# Sequence changes in a nanobody designed against Staphylococcus aureus UreF

Target, urease accessory protein UreF: ETYMQRNVIHDEQTFIAWLKMFLTEQLTYSDGLAMRLVYDALENNDAQKVLKIDKLLFVQNLPKETRVGAKQMGTRMVKLALELYDSEWITWYHQQMKEKHAKLNPAICFTMLGHHLGVDIETIIDYYLYQNVS

Starting nanobody, numbered sequentially along the chain: QVQLVESGGGLVQAGGSLRLSCVVSGSLSSVIVAGWYRQAPGKQRELVAAIFSSGGTSYVDSVKGRFTISKDNAKKTVYLQMNSLKPEDTADYFCNLIFSSKGEGSVWGQGTQVTVSS

Folding the sequences together gives this model.
């Protein structure tokens, strides 16, 4: 048995339910911590810390496909945000990608957008994680 | 269109000071972020300091407390005041301007060399 919580996992349905909960908890912990750190960096005008967190998130996406997918999503999110909003942080972040100093992570971009709109960090994190679970 | 001219580099002893200037041929009013970058021999160009249109500033850890970025809209100039210089600060320094969020433009200067001797 390699089934987590052996008492609960007895068939395909309970295994799938466990897997969804496990993946949701992993996403919540990793992305939520990073988004909180980014938000604090924005509040303190710490552009270097944003770049450090961008790099950390990129190297923590172990499967190559996950790293490529996150960069592609981040790129699309930045472009849409810049069409709709005049955010100096997102503009700067996009330029850092062009200069190869950043990989563009959707969690970072979403945090910058919420910060620009005056949303508190807990609400930003909750909404971002809801989008990724559904 | 918009062009940048950096100046103020040179040879200075450790502990000394230099002020870099980045004079802009156009208006600073549309600049979202101005920054100074540096590139040491054999290394990638790195961000040193940035100043946002909102007035916020950011610095790489190794220069905090020693370097100050500022701008003067009337003189169309972005400055980098470098104090307590160290040999590790030796590099080519480049000014970079990022314009309007709806324009995907940035402009780089040609660079000015800073050499810090011990």
């Amino acid at each position: 048995e390699t089934y987590m919580q052996r008492n609960v996992i007895h068939d395909e349905q309970t295994f799938i339910a466990w897997l969804k909960m496990f993946l949701t908890e992993q996403l919540t912990y990793s992305d939520g911590l990073a988004m909180r750190l980014v938000y604090d960096a924005l509040e303190n005008n710490d552009a270097q810390k944003v770049l450090k967190i961008d790099k950390l998130l990129f190297v923590q996406n172990l499967p190559k496909e996950t790293r490529v997918g996150a960069k592609q999503m981040g790129t699309r999110m930045v472009k849409l945000a810049l069409e709709l909003y005049d955010s100096e942080w997102i503009t700067w972040y996009h330029q850092q990608m062009k200069e190869k100093h950043a990989k563009l992570n959707p969690a970072i971009c979403f945090t910058m957008l919420g910060h620009h709109l005056g949303v508190d960090i807990e609400t930003i994190i909750d909404y971002y994680l809801y989008q990724n679970v559904s | 269109q918009v062009q940048l001219v950096e100046s103020g580099g040179g040879l200075v002893q450790a502990g000394g000071s230099l002020r870099l200037s980045c004079v802009v041929s156009g208006s600073l009013s549309s600049v979202i972020v101005a920054g100074w970058y540096r590139q040491a021999p054999g290394k990638q160009r790195e961000l040193v300091a940035a100043i946002f249109s909102s007035g916020g500033t950011s610095y790489v850890d190794s220069v905090k407390g020693r370097f100050t970025i500022s701008k003067d809209n009337a003189k169309k100039t972005v400055y980098l005041q470098m104090n307590s210089l160290k040999p590790e600060d030796t590099a080519d320094y480049f000014c970079n301007l990022i314009f309007s969020s709806k324009g995907e433009g940035s402009v780089w200067g040609q660079g000015t060399q800073v050499t810090v001797s011990s």

All structures and all effects on binding described here were computed rather than measured.

Candidate 1. Phe52→Leu + Ser54→Asp altered the binder's CDR2 loop, where Phe52 lay against target Glu88, Trp89 and Trp92, and Ser54 hydrogen-bonded to Glu88. The mutant was predicted to bind far less avidly than the baseline, the starting nanobody. No reliable pose emerged. Leucine may have covered the tryptophans poorly, and aspartate may have repelled Glu88.

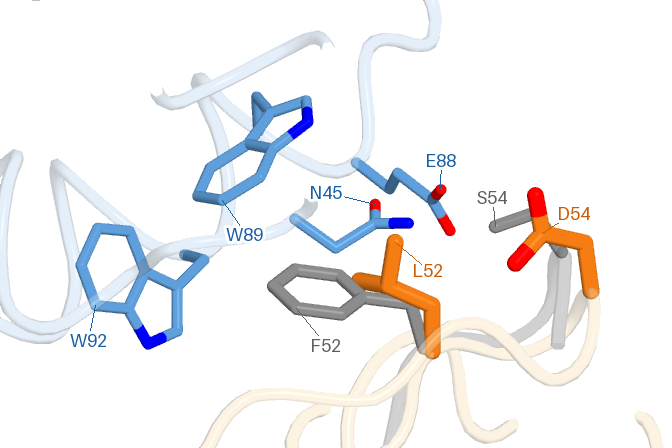
Phe52→Leu + Ser54→Asp overlaid on the baseline pose, with old side chains gray, new ones orange, and target residues, including Glu88, Trp89 and Trp92, blue. Each close-up shows one of several predicted models, with close polar atoms joined by dashes; the description keeps to bonds found in a majority of the models.

Candidate 2. Phe52→His + Ser58→Thr replaced the same ring and a serine that hydrogen-bonded to the target backbone at Asn45 and Ala47. This variant was modelled as a much weaker binder than the baseline, with uncertain placement. Polar histidine could have suited the tryptophans poorly, or threonine's methyl group could have crowded the backbone.

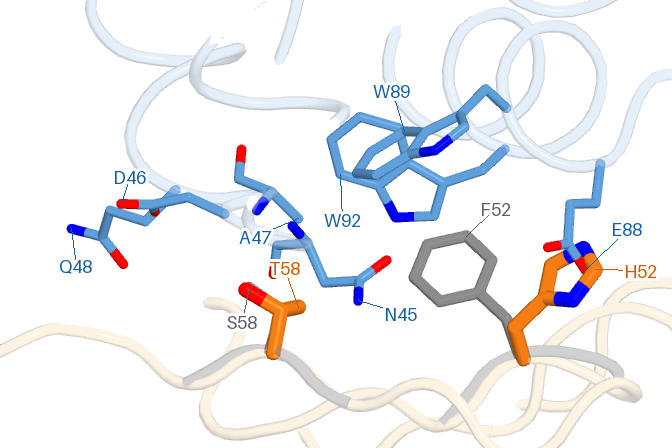
Phe52→His + Ser58→Thr on the baseline pose, with target Asn45, Ala47, Trp89 and Trp92.

Candidate 3. Phe52→Tyr + Thr57→Ile added a hydroxyl to the ring facing the target tryptophans and replaced a threonine that grazed target Asn45. Relative to the baseline, predicted affinity was sharply lowered. The new contacts could not be established. Tyrosine remained aromatic, so its hydroxyl may have lacked room, although neither change was tested alone.

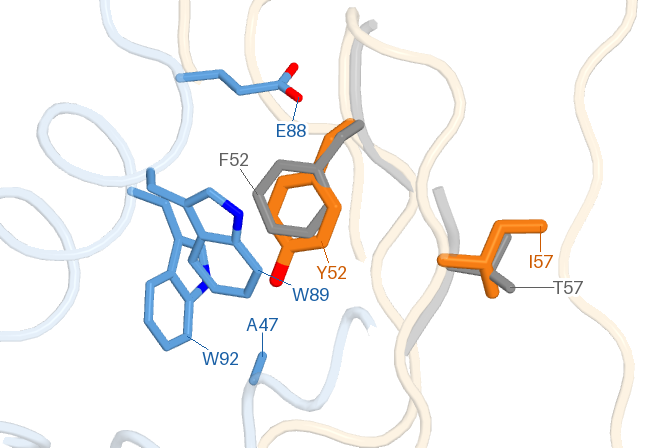
Phe52→Tyr + Thr57→Ile on the baseline pose, with target Ala47, Glu88, Trp89 and Trp92.

Candidate 4. Ser53→Asp + Ser54→Gly + Gly56→Thr + Ser106→Tyr affected two serines hydrogen-bonded to target Glu88, a glycine brushing target Asn45, and a CDR3 serine hydrogen-bonded to target Gln95. Applied to the baseline, the set was predicted to strongly disfavor binding. It gave no dependable complex, plausibly because Glu88 lost both hydroxyl partners and gained an acidic neighbor.

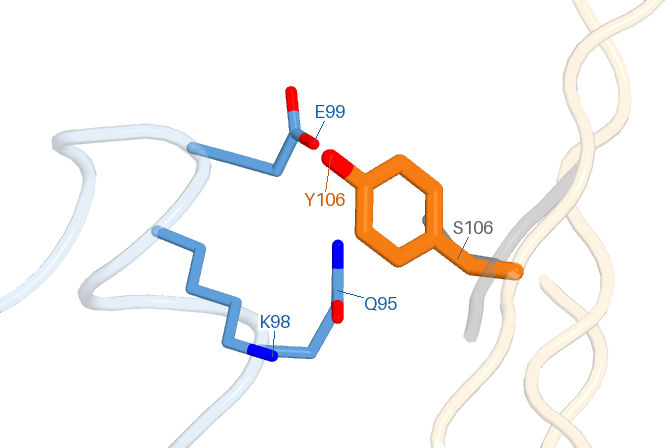
Ser106→Tyr on the baseline pose, with target Gln95, Lys98 and Glu99.

Candidate 5. Phe52→Arg + Ser101→Lys put positive charges in place of the ring on the target tryptophans and a serine lightly touching target Leu82 and Thr91. The mutant was expected to bind much less avidly than the baseline. Its orientation was unresolved. Burying charge against these largely nonpolar surfaces may have outweighed any attraction to target Glu88.

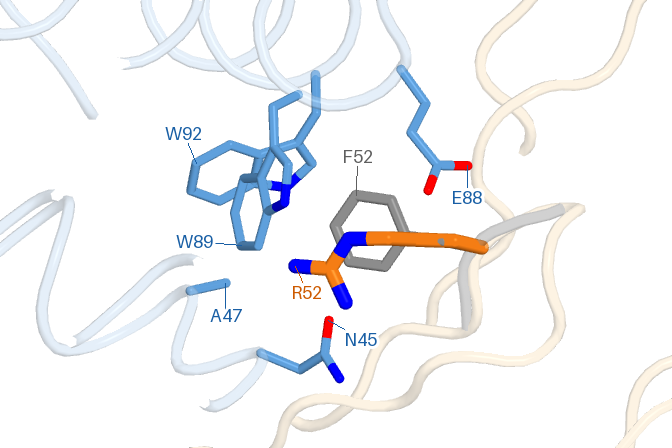
Phe52→Arg on the baseline pose, with target Glu88, Trp89 and Trp92.

Candidate 6. Phe52→Val + Ser58→Asn changed the residues contacting the target tryptophans and the backbone of target Asn45 and Ala47. The variant was a far weaker predicted binder than the baseline and could not be placed reliably. Valine was probably too short to replace the ring, while asparagine may have mismatched the serine's bonding geometry.

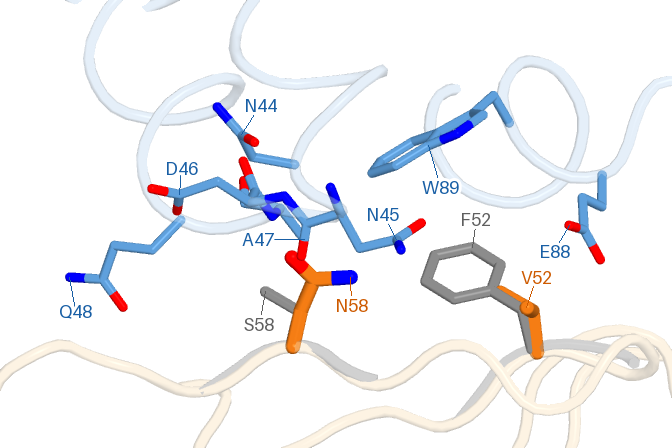
Phe52→Val + Ser58→Asn on the baseline pose, with target Asn45, Ala47, Glu88 and Trp89.

Candidate 7. Val33→Gly + Ser101→Trp removed a CDR1 side chain resting on target Trp92 and enlarged one skimming target Leu82 and Thr91. Computed affinity fell far below the baseline's, and no trustworthy pose resulted. Glycine may have left a gap over Trp92, and the added tryptophan may have been too bulky.

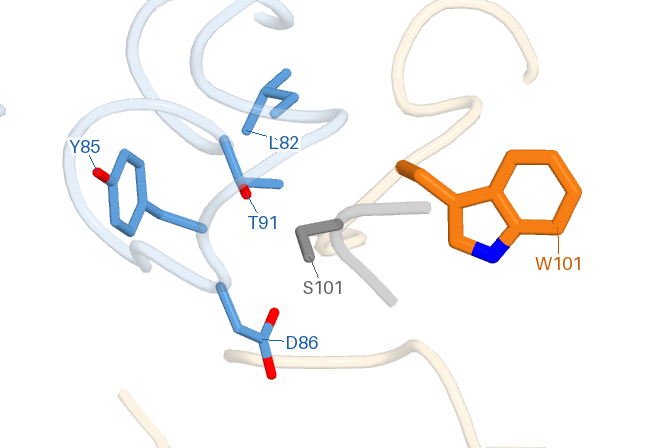
Ser101→Trp on the baseline pose, with target Leu82, Tyr85, Asp86 and Thr91.

Candidate 8. Ile32→Phe + Val33→Met + Gly56→Ile + Ser101→Asn enlarged four binder residues. Ile32 had rested on target Glu88 and Thr91, and Val33 on target Trp92; the others made marginal contact. Applied to the baseline, these changes heavily disfavored modelled binding. The geometry was uncertain, but the added bulk could have held CDR1 off the target helix.

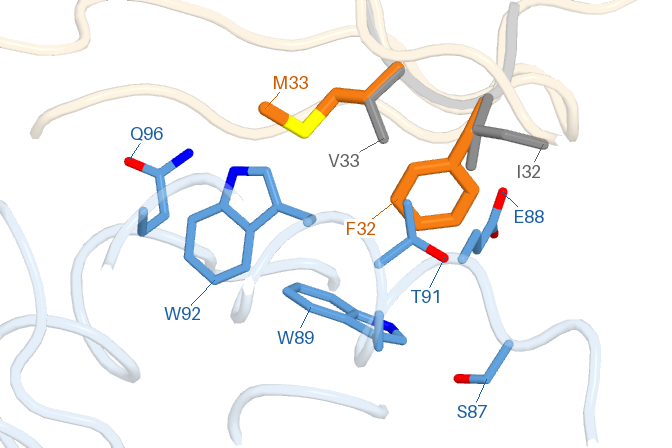
Ile32→Phe + Val33→Met on the baseline pose, with target Glu88, Thr91 and Trp92.

Candidate 9. Ser58→Gly + Ser106→Ala removed hydroxyls that bonded, respectively, to the backbone of target Asn45 and Ala47 and to target Gln95. The mutant was predicted to bind far less tightly than the baseline. No clear binding mode appeared. Lost hydrogen bonds were a plausible cause, since neither replacement offered much packing in return.

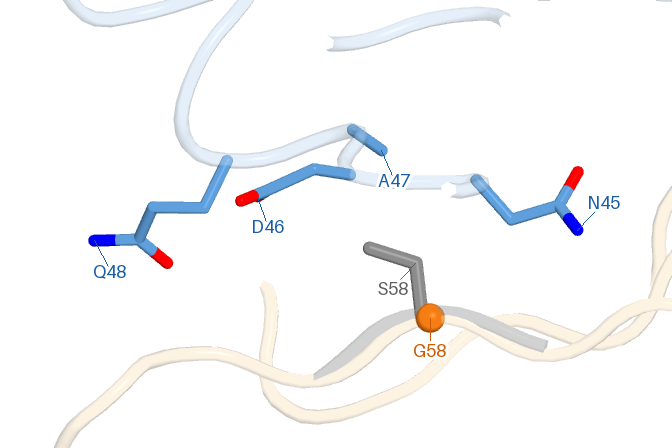
Ser58→Gly on the baseline pose, with target Asn45, Asp46, Ala47 and Gln48.

Candidate 10. Ser54→Glu + Glu104→Phe replaced a hydrogen-bond partner of target Glu88 and a CDR3 residue without persistent target contact. As a variant of the baseline, it was computed to be a much weaker binder. Its contacts were undetermined. Repulsion between the new glutamate and Glu88 seemed likely, though an exposed phenylalanine could also have contributed.

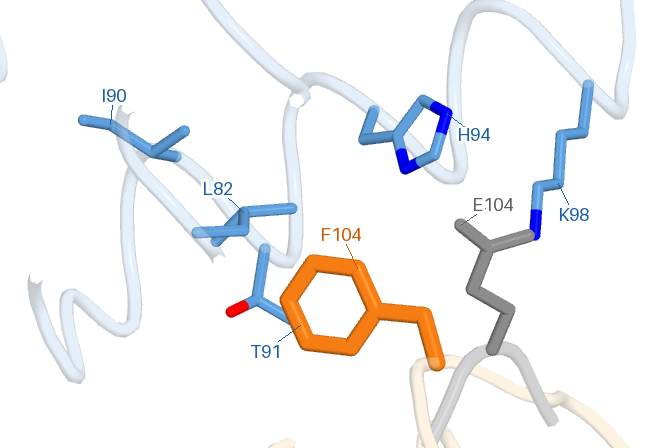
Glu104→Phe on the baseline pose, with target Leu82, His94 and Lys98.

Candidate 11. Phe52→Tyr + Ser53→Asp + Ser58→Lys + Lys102→Tyr altered the CDR2 contacts with the target's tryptophans, Glu88 and backbone near Asn45, plus a lysine grazing target Leu82. Relative to the baseline, expected affinity was greatly lowered. No pose was convincing. Crowding and charge repulsion around CDR2 were both possible, but could not be separated.

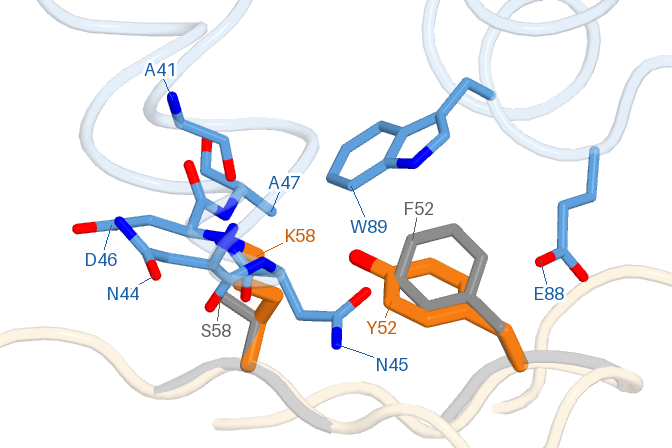
Phe52→Tyr + Ser58→Lys on the baseline pose, with target Asn45, Asp46, Glu88 and Trp89.

Candidate 12. The changes were Ser58→Asn + Ile98→Val + Phe99→Val + Ser101→Pro. Ser58 had bonded to the target backbone, Ile98 lay on target Trp92 and Gln95, and the other two brushed target Thr91. On the baseline, the combination was predicted to severely disfavor binding. The arrangement remained doubtful. Asparagine may have disrupted the backbone bonds, or proline may have distorted CDR3.

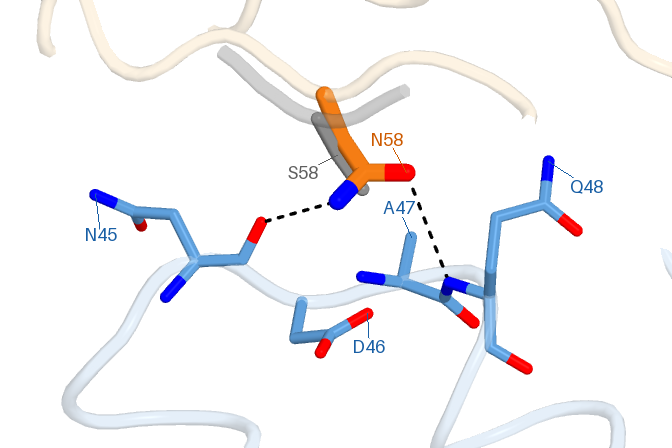
Ser58→Asn, with target Asn45, Asp46, Ala47 and Gln48.

Candidate 13. Ser53→Glu + Ser54→Asn + Gly56→Ala + Tyr59→Asp replaced both serines holding target Glu88 and two residues lightly touching target Asn45 and Gln48. The mutant was expected to bind far less avidly than the baseline. It adopted no reliable pose, again consistent with a penalty for exchanging hydroxyls for negative charge beside Glu88.

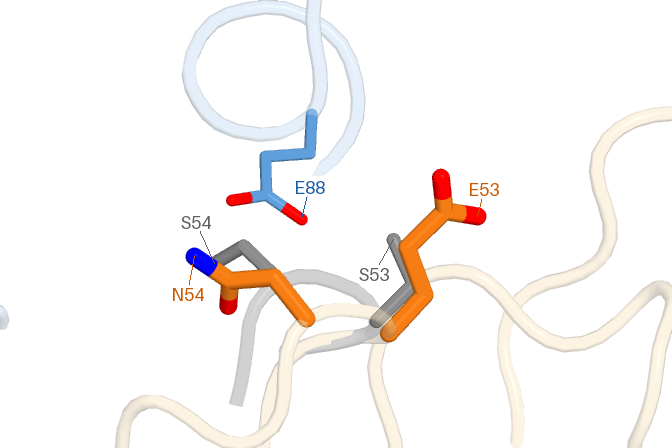
Ser53→Glu + Ser54→Asn on the baseline pose, with target Glu88.

Candidate 14. Ile32→Met + Phe52→Leu + Ser101→Asn + Ser106→Pro spanned all three binder loops, affecting contacts with target Glu88, Trp89, Thr91, Trp92 and Gln95. The variant was modelled as a much weaker binder than the baseline, with no dependable contacts. Loss of the aromatic ring and backbone strain from proline were both plausible causes.

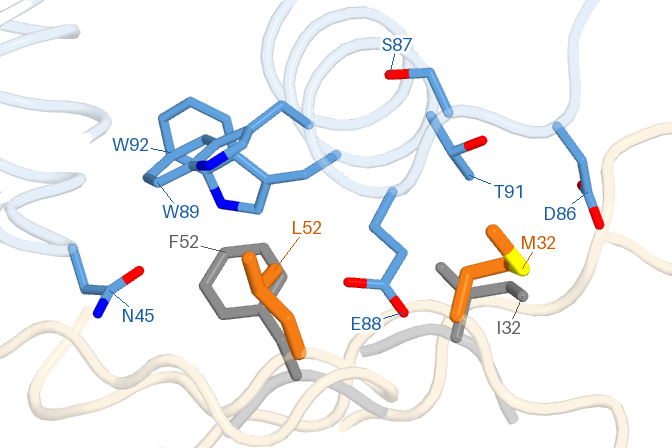
Ile32→Met + Phe52→Leu, with target Glu88, Trp89, Thr91 and Trp92.

Candidate 15. Ile32→Val + Ser101→Ala trimmed a residue resting on target Glu88 and Thr91 and another grazing target Leu82 and Thr91. Relative to the baseline, predicted affinity was raised, and this candidate became the new baseline. Val32 kept both contacts, while Ala101 settled against Leu82, perhaps because a methyl group suited leucine better than a hydroxyl. The gain came despite binder Asp61 approaching the like-charged target Asp46, and could not be assigned to either change alone.

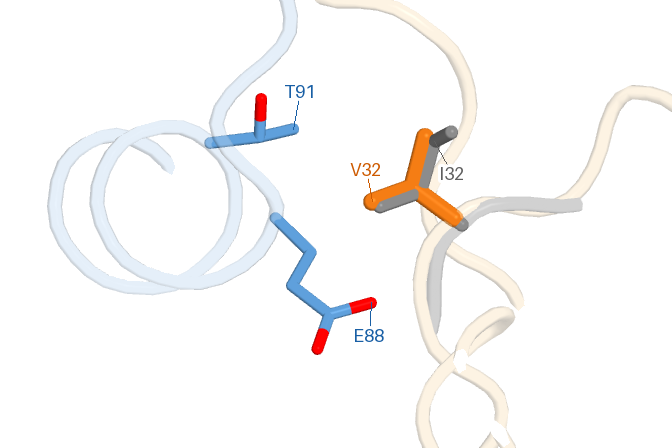
Ile32→Val, with target Glu88 and Thr91.

Candidate 16. Ser53→Asp + Phe99→Val + Gly105→Ser + Ser106→Ala replaced serines hydrogen-bonded to target Glu88 and Gln95, and two residues skimming target Thr91 and Gln95. Applied to the new baseline, the set was predicted to strongly disfavor binding and was not retained. Placement was uncertain. Aspartate may have repelled Glu88, and alanine offered Gln95 little contact.

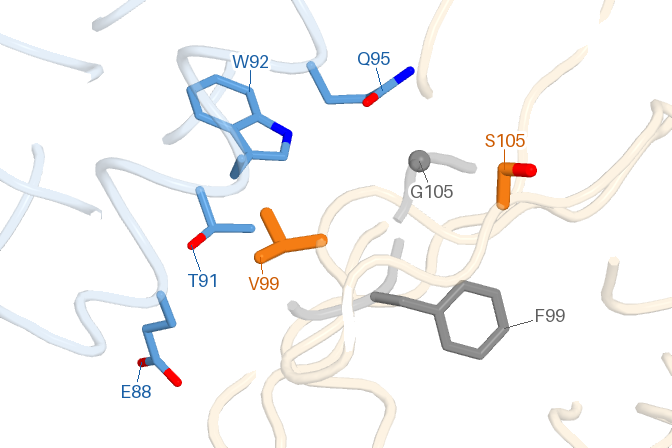
Phe99→Val + Gly105→Ser on the baseline pose, with target Thr91, Trp92 and Gln95.

Candidate 17. Ser30→Gly + Gly103→Val changed CDR1 and CDR3 residues that had no consistent contact with the target. The mutant was predicted to bind more avidly than the baseline, and both changes were carried forward. Neither new residue engaged the target steadily, so the contacts did not explain the gain. Altered loop flexibility was one possibility.

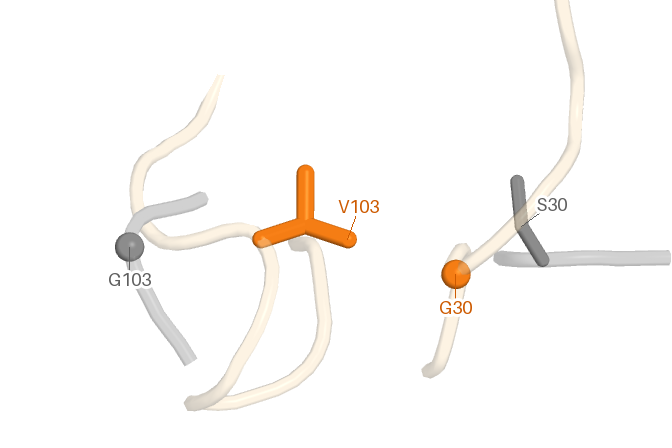
Ser30→Gly + Gly103→Val, with no target residue near enough to be drawn.

Candidate 18. The changes were Ser53→Gly + Thr57→Ile + Gly105→Asp + Ser106→Tyr. The serines had hydrogen-bonded to target Glu88 and Gln95, while Thr57 and Gly105 brushed target Asn45 and Gln95. This variant was a stronger predicted binder than the baseline and replaced it. Gly53 kept its backbone bond to Glu88, Ile57 still grazed Asn45, Asp105 made no lasting contact, and Tyr106 lay against Gln95 without a hydrogen bond. Binder Asn96 now bonded to Gln95, and binder Ala101 and Lys102 gained packing against target Thr91 and Glu83, respectively. Binder Lys64 lost a salt bridge to target Asp46, and binder Ile98 left target Trp92. A resettled CDR3 may have outweighed those losses. Ile57 and Tyr106 had also appeared in candidates 3 and 4, suggesting that their companion changes caused those declines.

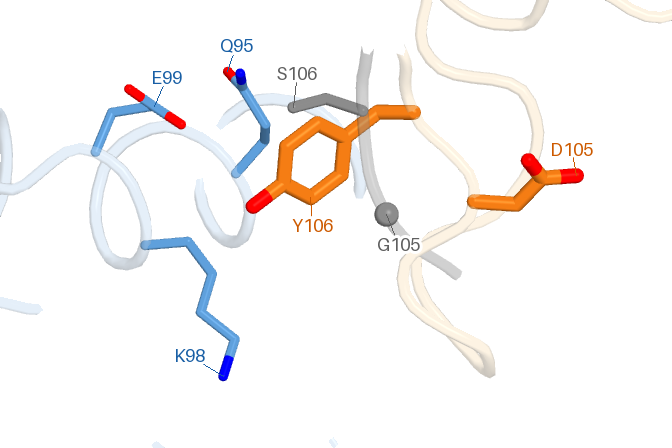
Gly105→Asp + Ser106→Tyr, with target Gln95, Lys98 and Glu99.

Candidate 18, which included the changes from candidates 15 and 17, was the best design overall. It was predicted to bind far better than the starting nanobody, and its interface was modelled with confidence.

Final nanobody: QVQLVESGGGLVQAGGSLRLSCVVSGSLSGVVVAGWYRQAPGKQRELVAAIFGSGGISYVDSVKGRFTISKDNAKKTVYLQMNSLKPEDTADYFCNLIFSAKVEDYVWGQGTQVTVSS

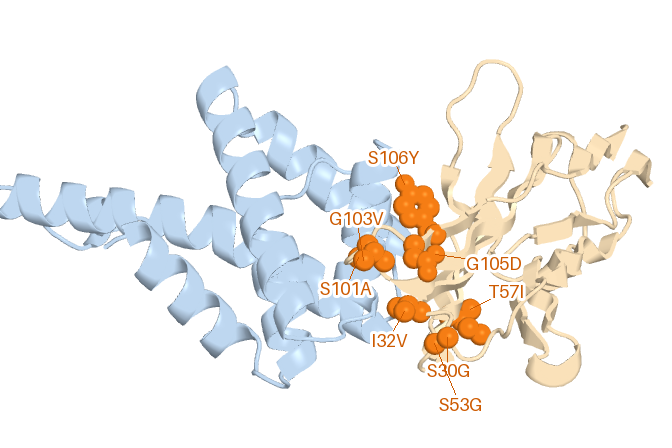
The final complex, with the target pale blue, the binder pale orange, and side chains differing from the start as orange spheres.

The predictions favored a nonpolar core against the target helix bearing Glu88, Trp89, Thr91 and Trp92, formed by binder Phe52 and compact valines at 32 and 33. Small hydrogen-bonding residues flanked it: binder Ser54 and the backbone of residue 53 held target Glu88, while binder Ser58 held the target backbone at Asn45 and Ala47. In the final CDR3, small, nonpolar Ala101 fitted against target Leu82, Thr91 and His94, Glu104 formed a salt bridge with target Lys98, and Asn96, Ile98 and Tyr106 surrounded target Gln95. Framework Tyr37, Arg45 and Trp108, never varied, supplied polar contacts to target Gln96, Glu99 and His101.

Because changes always came in groups, the preferences at single positions remained inferences. On that basis, the predictions favored keeping binder Phe52, Ser54 and Ser58, and avoiding acidic residues at 53 or 54 and added bulk at 32, 33 or 101.